The binder covers a loop-rich surface of its target, an MmcQ-like protein. This surface includes a loop bearing phenylalanine and proline, a basic patch of arginines beside a serine-containing loop, and a stretch presenting tyrosine, histidine and glutamines. Every structure and binding outcome described here is predicted, and none has been measured.

Target sequence: MDADALIDYCLAKPGAYLDYPFGVDVAVVKVKAPTQSSGRIFAQVALIGGVPSATLSCDPATAVTYRQLYPGVVVRGYHCPPVQQPYFNTLPLAGDVPDDDIIELADIAYDVVVAKLPKYRQRELAEATGGTASTRP

Starting binder sequence: PEEILLEIKNVLKEVLGNLAKKINEFIRKVLRLKEVIKMIKKTKKGSKKWKALVQEKMDLEDDIDADFTQPVQIISFIIHFLAEKYAELLKALQ

A model of the two together, with the target as the first chain:
Amino acid sequence: MDADALIDYCLAKPGAYLDYPFGVDVAVVKVKAPTQSSGRIFAQVALIGGVPSATLSCDPATAVTYRQLYPGVVVRGYHCPPVQQPYFNTLPLAGDVPDDDIIELADIAYDVVVAKLPKYRQRELAEATGGTASTRP
Amino acid sequence: PEEILLEIKNVLKEVLGNLAKKINEFIRKVLRLKEVIKMIKKTKKGSKKWKALVQEKMDLEDDIDADFTQPVQIISFIIHFLAEKYAELLKALQ
């Protein structure tokens, strides 16, 4: 899957925005409710060993399932501290993982991070996008 | 090898700046949370001011949680980035 296509797919999600906390070479997609002062990371896209790769938030059970489906291809989160590595998968965007699985993992990443928000912020995200398109005039 | 060294310098300068900003925001929010908790104790329960302070407390608690985890991820990135660039430098010096 093309790296820019994945970034655009993630950015279409409610409250999603792009940031570069690790420098310009690592595109990071965060999600933020309108009342949040800073967002939470759900996706990262960078070259790892010269290969376009994604690091996606995940629940531990699904993360293990995908690492077993694609052994040696889907791995624990790269650039994550050891305690956080089980809650992220890193995978190449070079065709080793089907696009449908990458899209599913991106959807899961967004949903897992949004689910950690307090309910009032989850409602703010739903209201901000359900009323009008997020594109500003 | 000069390009690798320049890359290390530029990336670390940016990433350390981002780390410093995140730490400062975290500290500011923790200090404000301490004050908001004190103000809640001095405010009539159920009043308009009390409800606004309780909302600010909830906002700060979630924001602080988000701001705490990202500095740790930035530090982990720096460690992995340096390890990779050191290996590249060794290859370039062969």

The binder is a 94-residue minibinder whose second helix supplies most of the interface, with help from the first. Each variant is made from, and compared with, the best design so far, called the current lead.

## Variant 1: Asp67Glu and Ser76Ala

Predicted affinity for the target after Asp67Glu and Ser76Ala is essentially unchanged. The longer acid at binder position 67 moves its hydrogen bond from target Ser38 to Ser37. Binder Ala76 gives up serine's bond to the backbone of target Cys80 but still rests against Pro81. The pair seems tolerated, but the starting design remains the lead.

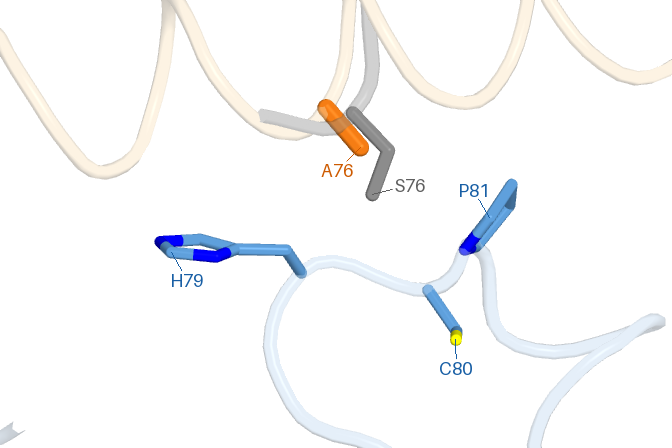
Ser76Ala is shown with the old side chain in gray, the new one in orange, and target His79, Cys80 and Pro81 in blue. Dashes in these pictures mark polar contacts in a single prediction; some don't hold up in repeat predictions, and the text doesn't count them.

## Variant 2: Glu84Trp

For the Glu84Trp variant, we'd expect weaker binding than the current lead's. Binder Glu84 lies against target Tyr78 and hydrogen-bonds to it. The variant cannot be placed reliably on the target, so we can only infer that a bulky indole is a poor substitute for a hydrogen-bond acceptor here.

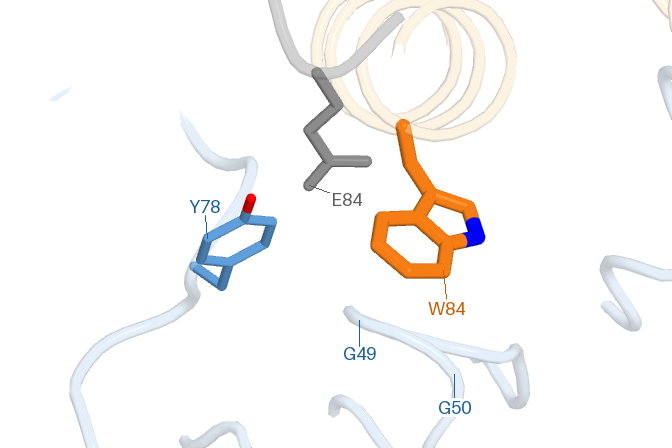
Glu84Trp is shown with target Gly49, Gly50 and Tyr78.

## Variant 3: His80Tyr

Swap in His80Tyr and the design is predicted to bind more strongly. Like histidine, binder Tyr80 sets its ring against target His79, but it also hydrogen-bonds to target Gln85. Nearby, binder Glu84 gains a bond to target His79. Tyrosine's longer reach plausibly outweighs the packing lost elsewhere, at target Ile41 and Val26. This variant becomes the current lead.

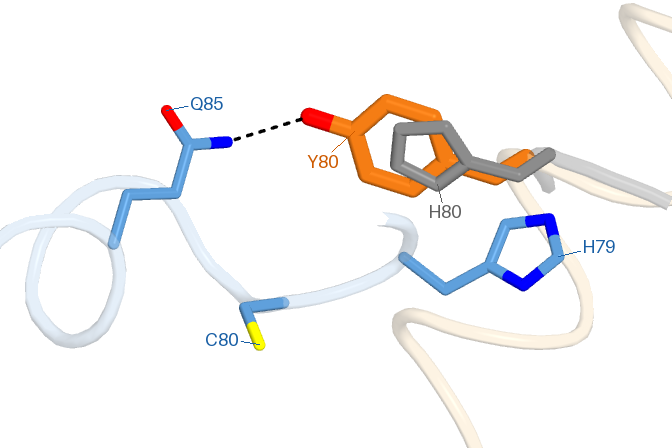
His80Tyr is shown with target His79, Cys80 and Gln85.

## Variant 4: Tyr80Leu

If Tyr80Leu is tested, it is expected to come out far behind the current lead. No dependable binding arrangement emerges. Leucine has neither the flat ring that tyrosine and histidine offer target His79 nor a hydroxyl for target Gln85, which suggests that hydrophobicity alone is not enough. Tyrosine stays.

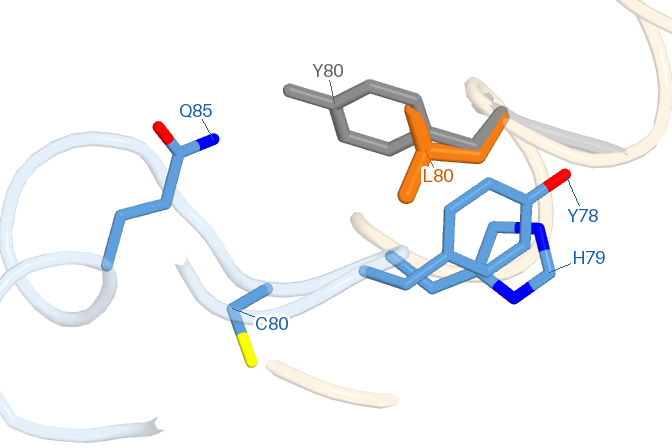
Tyr80Leu is laid onto the earlier design's pose beside target Tyr78, His79 and Gln85.

## Variant 5: Gln73Glu

Computed affinity after Gln73Glu is about the same. Binder Glu73 retains the contact with target Phe22 but loses the hydrogen bond to target Gln84. Since the two side chains are nearly identical in shape, packing may matter more here than that bond. The lead keeps glutamine.

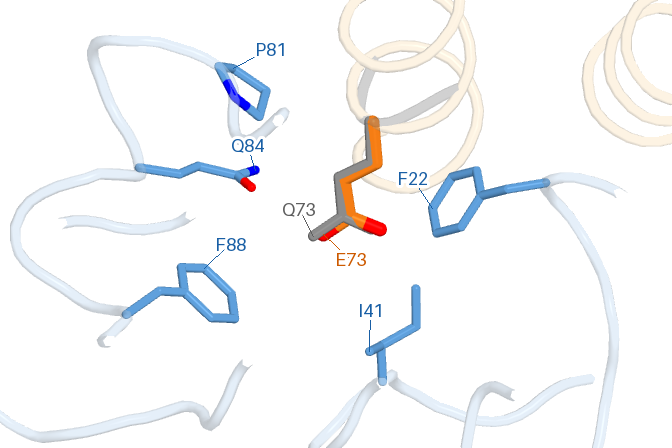
Gln73Glu is shown with target Phe22, Pro81 and Gln84.

## Variant 6: Gln55Tyr, Asp59Trp and Phe81Asn

With Gln55Tyr, Asp59Trp and Phe81Asn, we'd expect binding to be far weaker than the current lead's. In the lead, binder Asp59 hydrogen-bonds to target Tyr120 and forms a salt bridge with Arg121, whereas binder Gln55 and Phe81 only graze the target. Losing the acid is a natural suspect, but the substitutions come together and the variant's placement is uncertain.

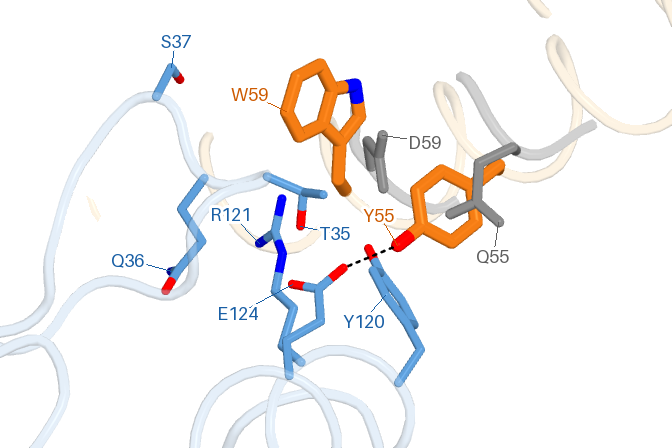
Asp59Trp and Gln55Tyr are shown with target Tyr120, Arg121 and Glu124.

## Variant 7: Ala52Glu and Gln70Met

Swap in Ala52Glu and Gln70Met and the modelled binding ends up stronger. Binder Gln70 hydrogen-bonds to target Lys30 and the Gly39 backbone, while Met70 instead nestles against target Pro21, Phe22 and Ile41. A flexible, nonpolar chain probably suits this greasy patch, as it sheds water more easily than an amide. Binder position 52 has no lasting target contact either way, though its contribution cannot be separated. Both substitutions are carried forward.

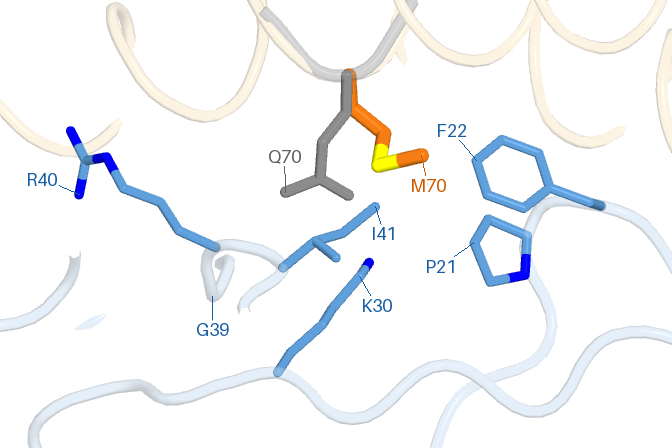
Gln70Met is shown with target Pro21, Phe22, Lys30 and Ile41.

## Variant 8: Glu14Lys and Ile74Leu

If Glu14Lys and Ile74Leu are tested together, the prediction is that they fall behind the current lead. Binder position 14 only brushes the target loop around Gly23, whichever charge it carries. Binder Leu74 keeps isoleucine's contact with target Phe22 and adds Pro21, so the contacts do not explain the decline.

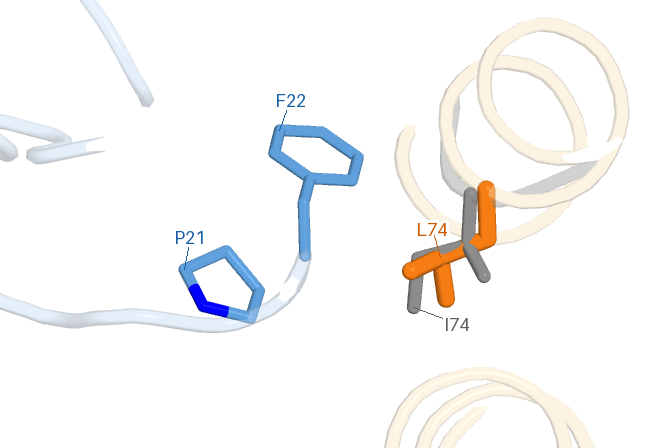
Ile74Leu is shown with target Pro21 and Phe22.

## Variant 9: Ile74Leu

Predicted affinity after Ile74Leu alone is reduced, so this substitution is unfavorable even without Glu14Lys. Leucine again touches target Pro21 and Phe22. Elsewhere, binder Lys22 loses a hydrogen bond to target Ser38, and binder Asp62 gains one to target Gln36. Isoleucine branches closer to the backbone and may simply fit better, and it stays in the lead.

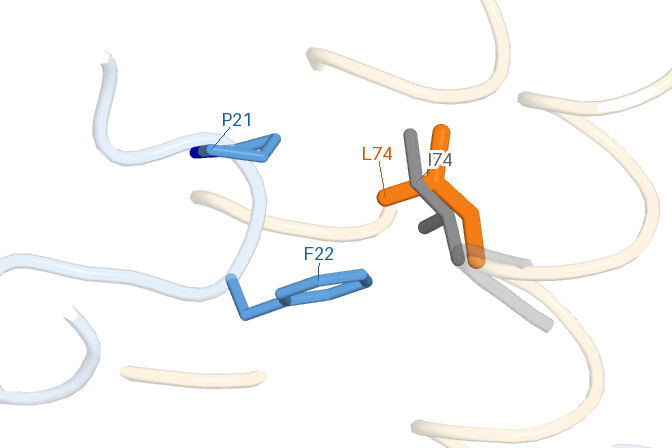
Ile74Leu, made on its own, is shown beside target Pro21 and Phe22.

## Variant 10: Asp59Asn, Asp62Glu and Asp65Glu

For the variant with Asp59Asn, Asp62Glu and Asp65Glu, we'd expect weaker binding than the current lead's. Binder Asn59 offers target Arg121 a hydrogen bond in place of a salt bridge. Binder Glu62 still pairs with target Arg121 but lets go of Arg40, which binder Glu65 continues to hold. The binder's unchanged Asp63 also loses its bridge to target Arg121. New hydrogen bonds appear, but apparently do not make up for the disrupted charge pairing.

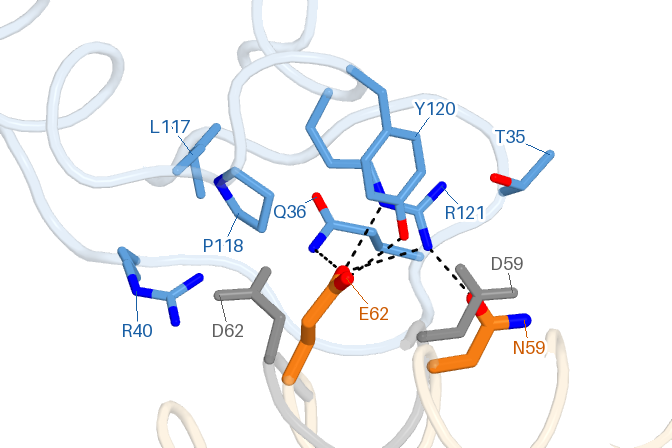
Asp62Glu and Asp59Asn are shown with target Gln36, Arg40, Tyr120 and Arg121.

## Variant 11: Asp63His and Met70Leu

Swap in Asp63His and Met70Leu and the design is predicted to be a much weaker binder. Binder His63 lies against target Gln36 and Ser37, without aspartate's salt bridge to Arg121. Binder Leu70 reaches target Pro21 but no longer Phe22 or Ile41. Either the lost charge pair or the thinner packing could be responsible, or both.

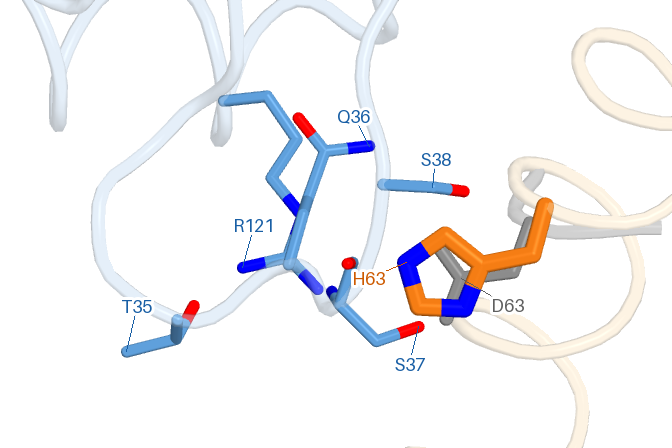
Asp63His is shown with target Gln36, Ser37 and Arg121.

## Variant 12: Glu7Asp

If Glu7Asp is tested, it is expected to come out about level with the current lead. Shortening binder residue 7 still leaves a negative charge near target Asp25, so any repulsion presumably persists. The bond from binder Lys22 to target Ser38 disappears at little apparent cost. The lead is unchanged.

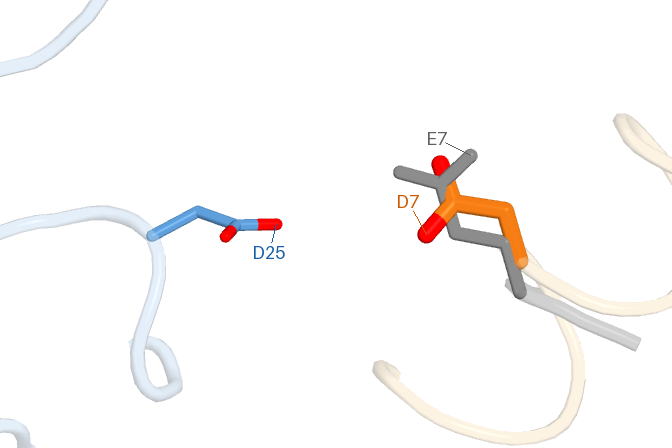
Glu7Asp is shown with target Asp25.

## Variant 13: Phe77Asp and Glu84Tyr

Modelled affinity after Phe77Asp and Glu84Tyr is sharply reduced. In the lead, binder Phe77 sits against target Phe22 and His79, and binder Glu84 bonds to target Tyr78. The variant has no trustworthy pose. Putting a charge among those rings is probably costly, and an aromatic residue at binder position 84 has already fared poorly, so both substitutions may contribute.

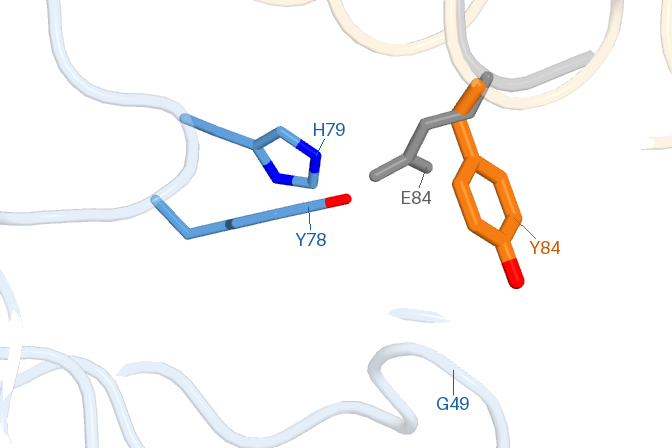
Glu84Tyr is laid onto the earlier design's pose beside target Gly49, Tyr78 and His79.

## Variant 14: Asp62Met, Ala66Asp and Phe77Tyr

With Asp62Met, Ala66Asp and Phe77Tyr, we'd expect far weaker binding than the current lead's. Binder Met62 still touches target Pro118 and Arg121 but cannot form aspartate's salt bridges to Arg40 and Arg121. Binder Asp66 picks up a bridge to target Arg40, and binder Tyr77 keeps phenylalanine's partners while adding target Val26. These gains do not rescue the variant, perhaps because the acid is better placed at position 62.

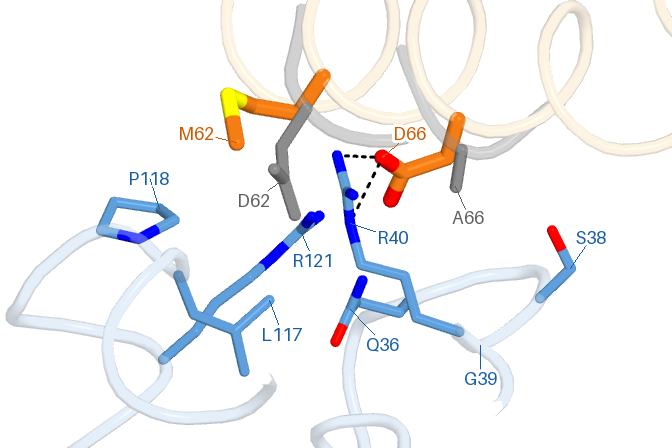
Asp62Met and Ala66Asp are shown with target Arg40, Pro118 and Arg121.

## Variant 15: Lys22Arg and Val72Lys

Swap in Lys22Arg and Val72Lys and the computed binding ends up weaker. Binder Arg22 gains a salt bridge with target Asp19, but loses the bond to Ser38 and remains near the target's positive Lys30. Binder Lys72 only skims target Pro81, where valine sits snugly. The lost nonpolar packing may cost more than the new bridge returns.

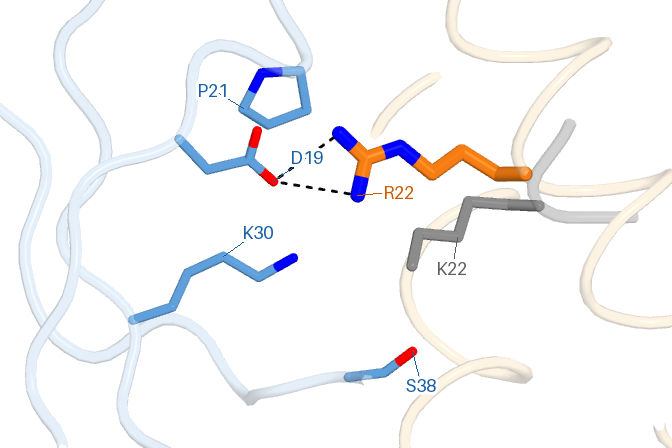
Lys22Arg is shown with target Asp19, Lys30 and Ser38.

## Variant 16: Met39Glu, Pro71Ile and Ile75Thr

If Met39Glu, Pro71Ile and Ile75Thr are tested together, they are predicted to come out far ahead of the current lead. None of these binder positions touches the target consistently, before or after, so direct contacts do not explain the gain.

Proline disrupts helical hydrogen bonding, and replacing it may let the second helix settle better, although no variant isolates that change. Other contacts do shift: binder Lys29 and Ala66 now engage target Ser38, binder Gln73 reaches target Pro81, and binder Lys22 is no longer close to target Lys30, while binder Phe77 leaves target His79. All three substitutions join the lead.

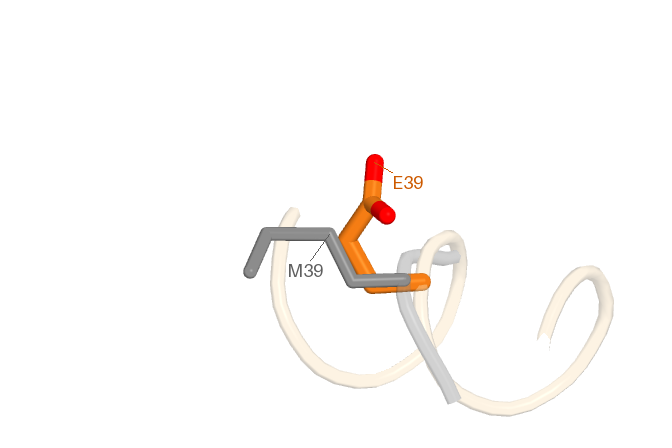
Met39Glu is shown with no target residue close enough to draw.

## Variant 17: Asp62Lys

Predicted affinity after Asp62Lys is reduced. Binder Lys62 maintains contact with target Pro118 but loses the salt bridges to target Arg40 and Arg121, bringing a positive charge to an already positive patch. As a lone substitution, it gives the most direct support for an acid here, and aspartate stays.

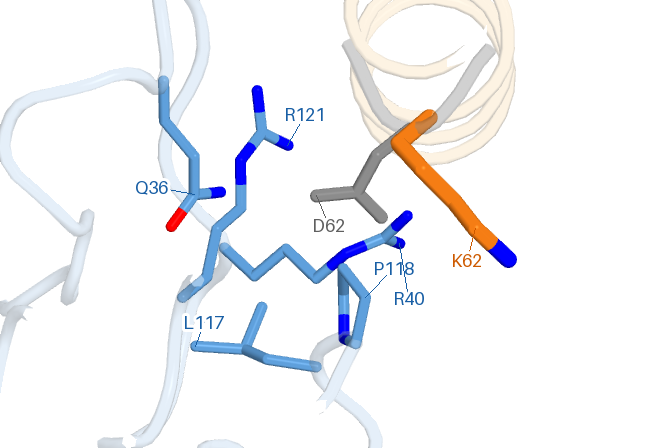
Asp62Lys is shown with target Arg40, Pro118 and Arg121.

## Variant 18: Met58Lys, Ala66Leu and Tyr80Lys

For the variant with Met58Lys, Ala66Leu and Tyr80Lys, we'd expect much weaker binding than the current lead's. Binder Lys58 loses most of methionine's contact with target Tyr120, and binder Lys80 leaves target His79 and Gln85 for Tyr78. Binder Leu66 lies against target Gly39 and Arg40, where its bulk may explain why binder Asp62 loses hold of that arginine. The blame cannot be divided, and none of these substitutions is kept.

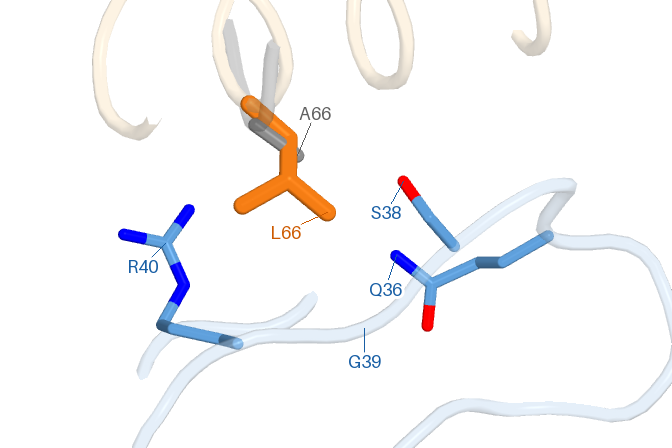
Ala66Leu is shown with target Ser38, Gly39 and Arg40.

## The final design and what the target wants

The best design overall is variant 16, which is predicted to bind far better than the start. It carries Met39Glu, Ala52Glu, Gln70Met, Pro71Ile, Ile75Thr and His80Tyr.

Final binder sequence: PEEILLEIKNVLKEVLGNLAKKINEFIRKVLRLKEVIKEIKKTKKGSKKWKELVQEKMDLEDDIDADFTMIVQITSFIIYFLAEKYAELLKALQ

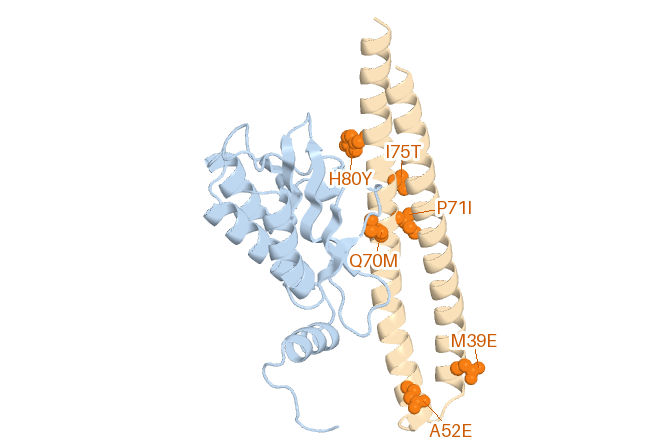
The final complex is shown with the target in pale blue, the binder in pale orange, and side chains that differ from the start as orange spheres.

The predictions favor a helix whose chemistry changes along its length to match the target. Facing target Arg40 and Arg121, they favor aspartates at binder positions 59, 62, 63 and 65, with the clearest evidence at 62. Every variant that removes one of these charges fares worse, though most carry other substitutions too. Alongside them, binder Met58 covers target Tyr120, and the small binder Ala66 may leave room for the salt bridges.

Around target Pro21, Phe22 and Ile41, the preference is for nonpolar side chains of the appropriate shape: binder Met70, Ile74 and Phe77, with binder Val72 against target Pro81. Farther along, the predictions favor binder Tyr80, whose ring meets target His79 while its hydroxyl can reach Gln85, and binder Glu84 as a hydrogen-bond partner for target Tyr78 and His79.

On the binder, they argue against lysine at 62, leucine at 74 or 80, and tryptophan at 84, while the conservative changes tried at 7, 67, 73 and 76 make little difference. Positions that do not touch the target deserve attention as well, since the largest predicted gain comes from binder Glu39, Ile71 and Thr75 together, possibly through the way they support the binding helix.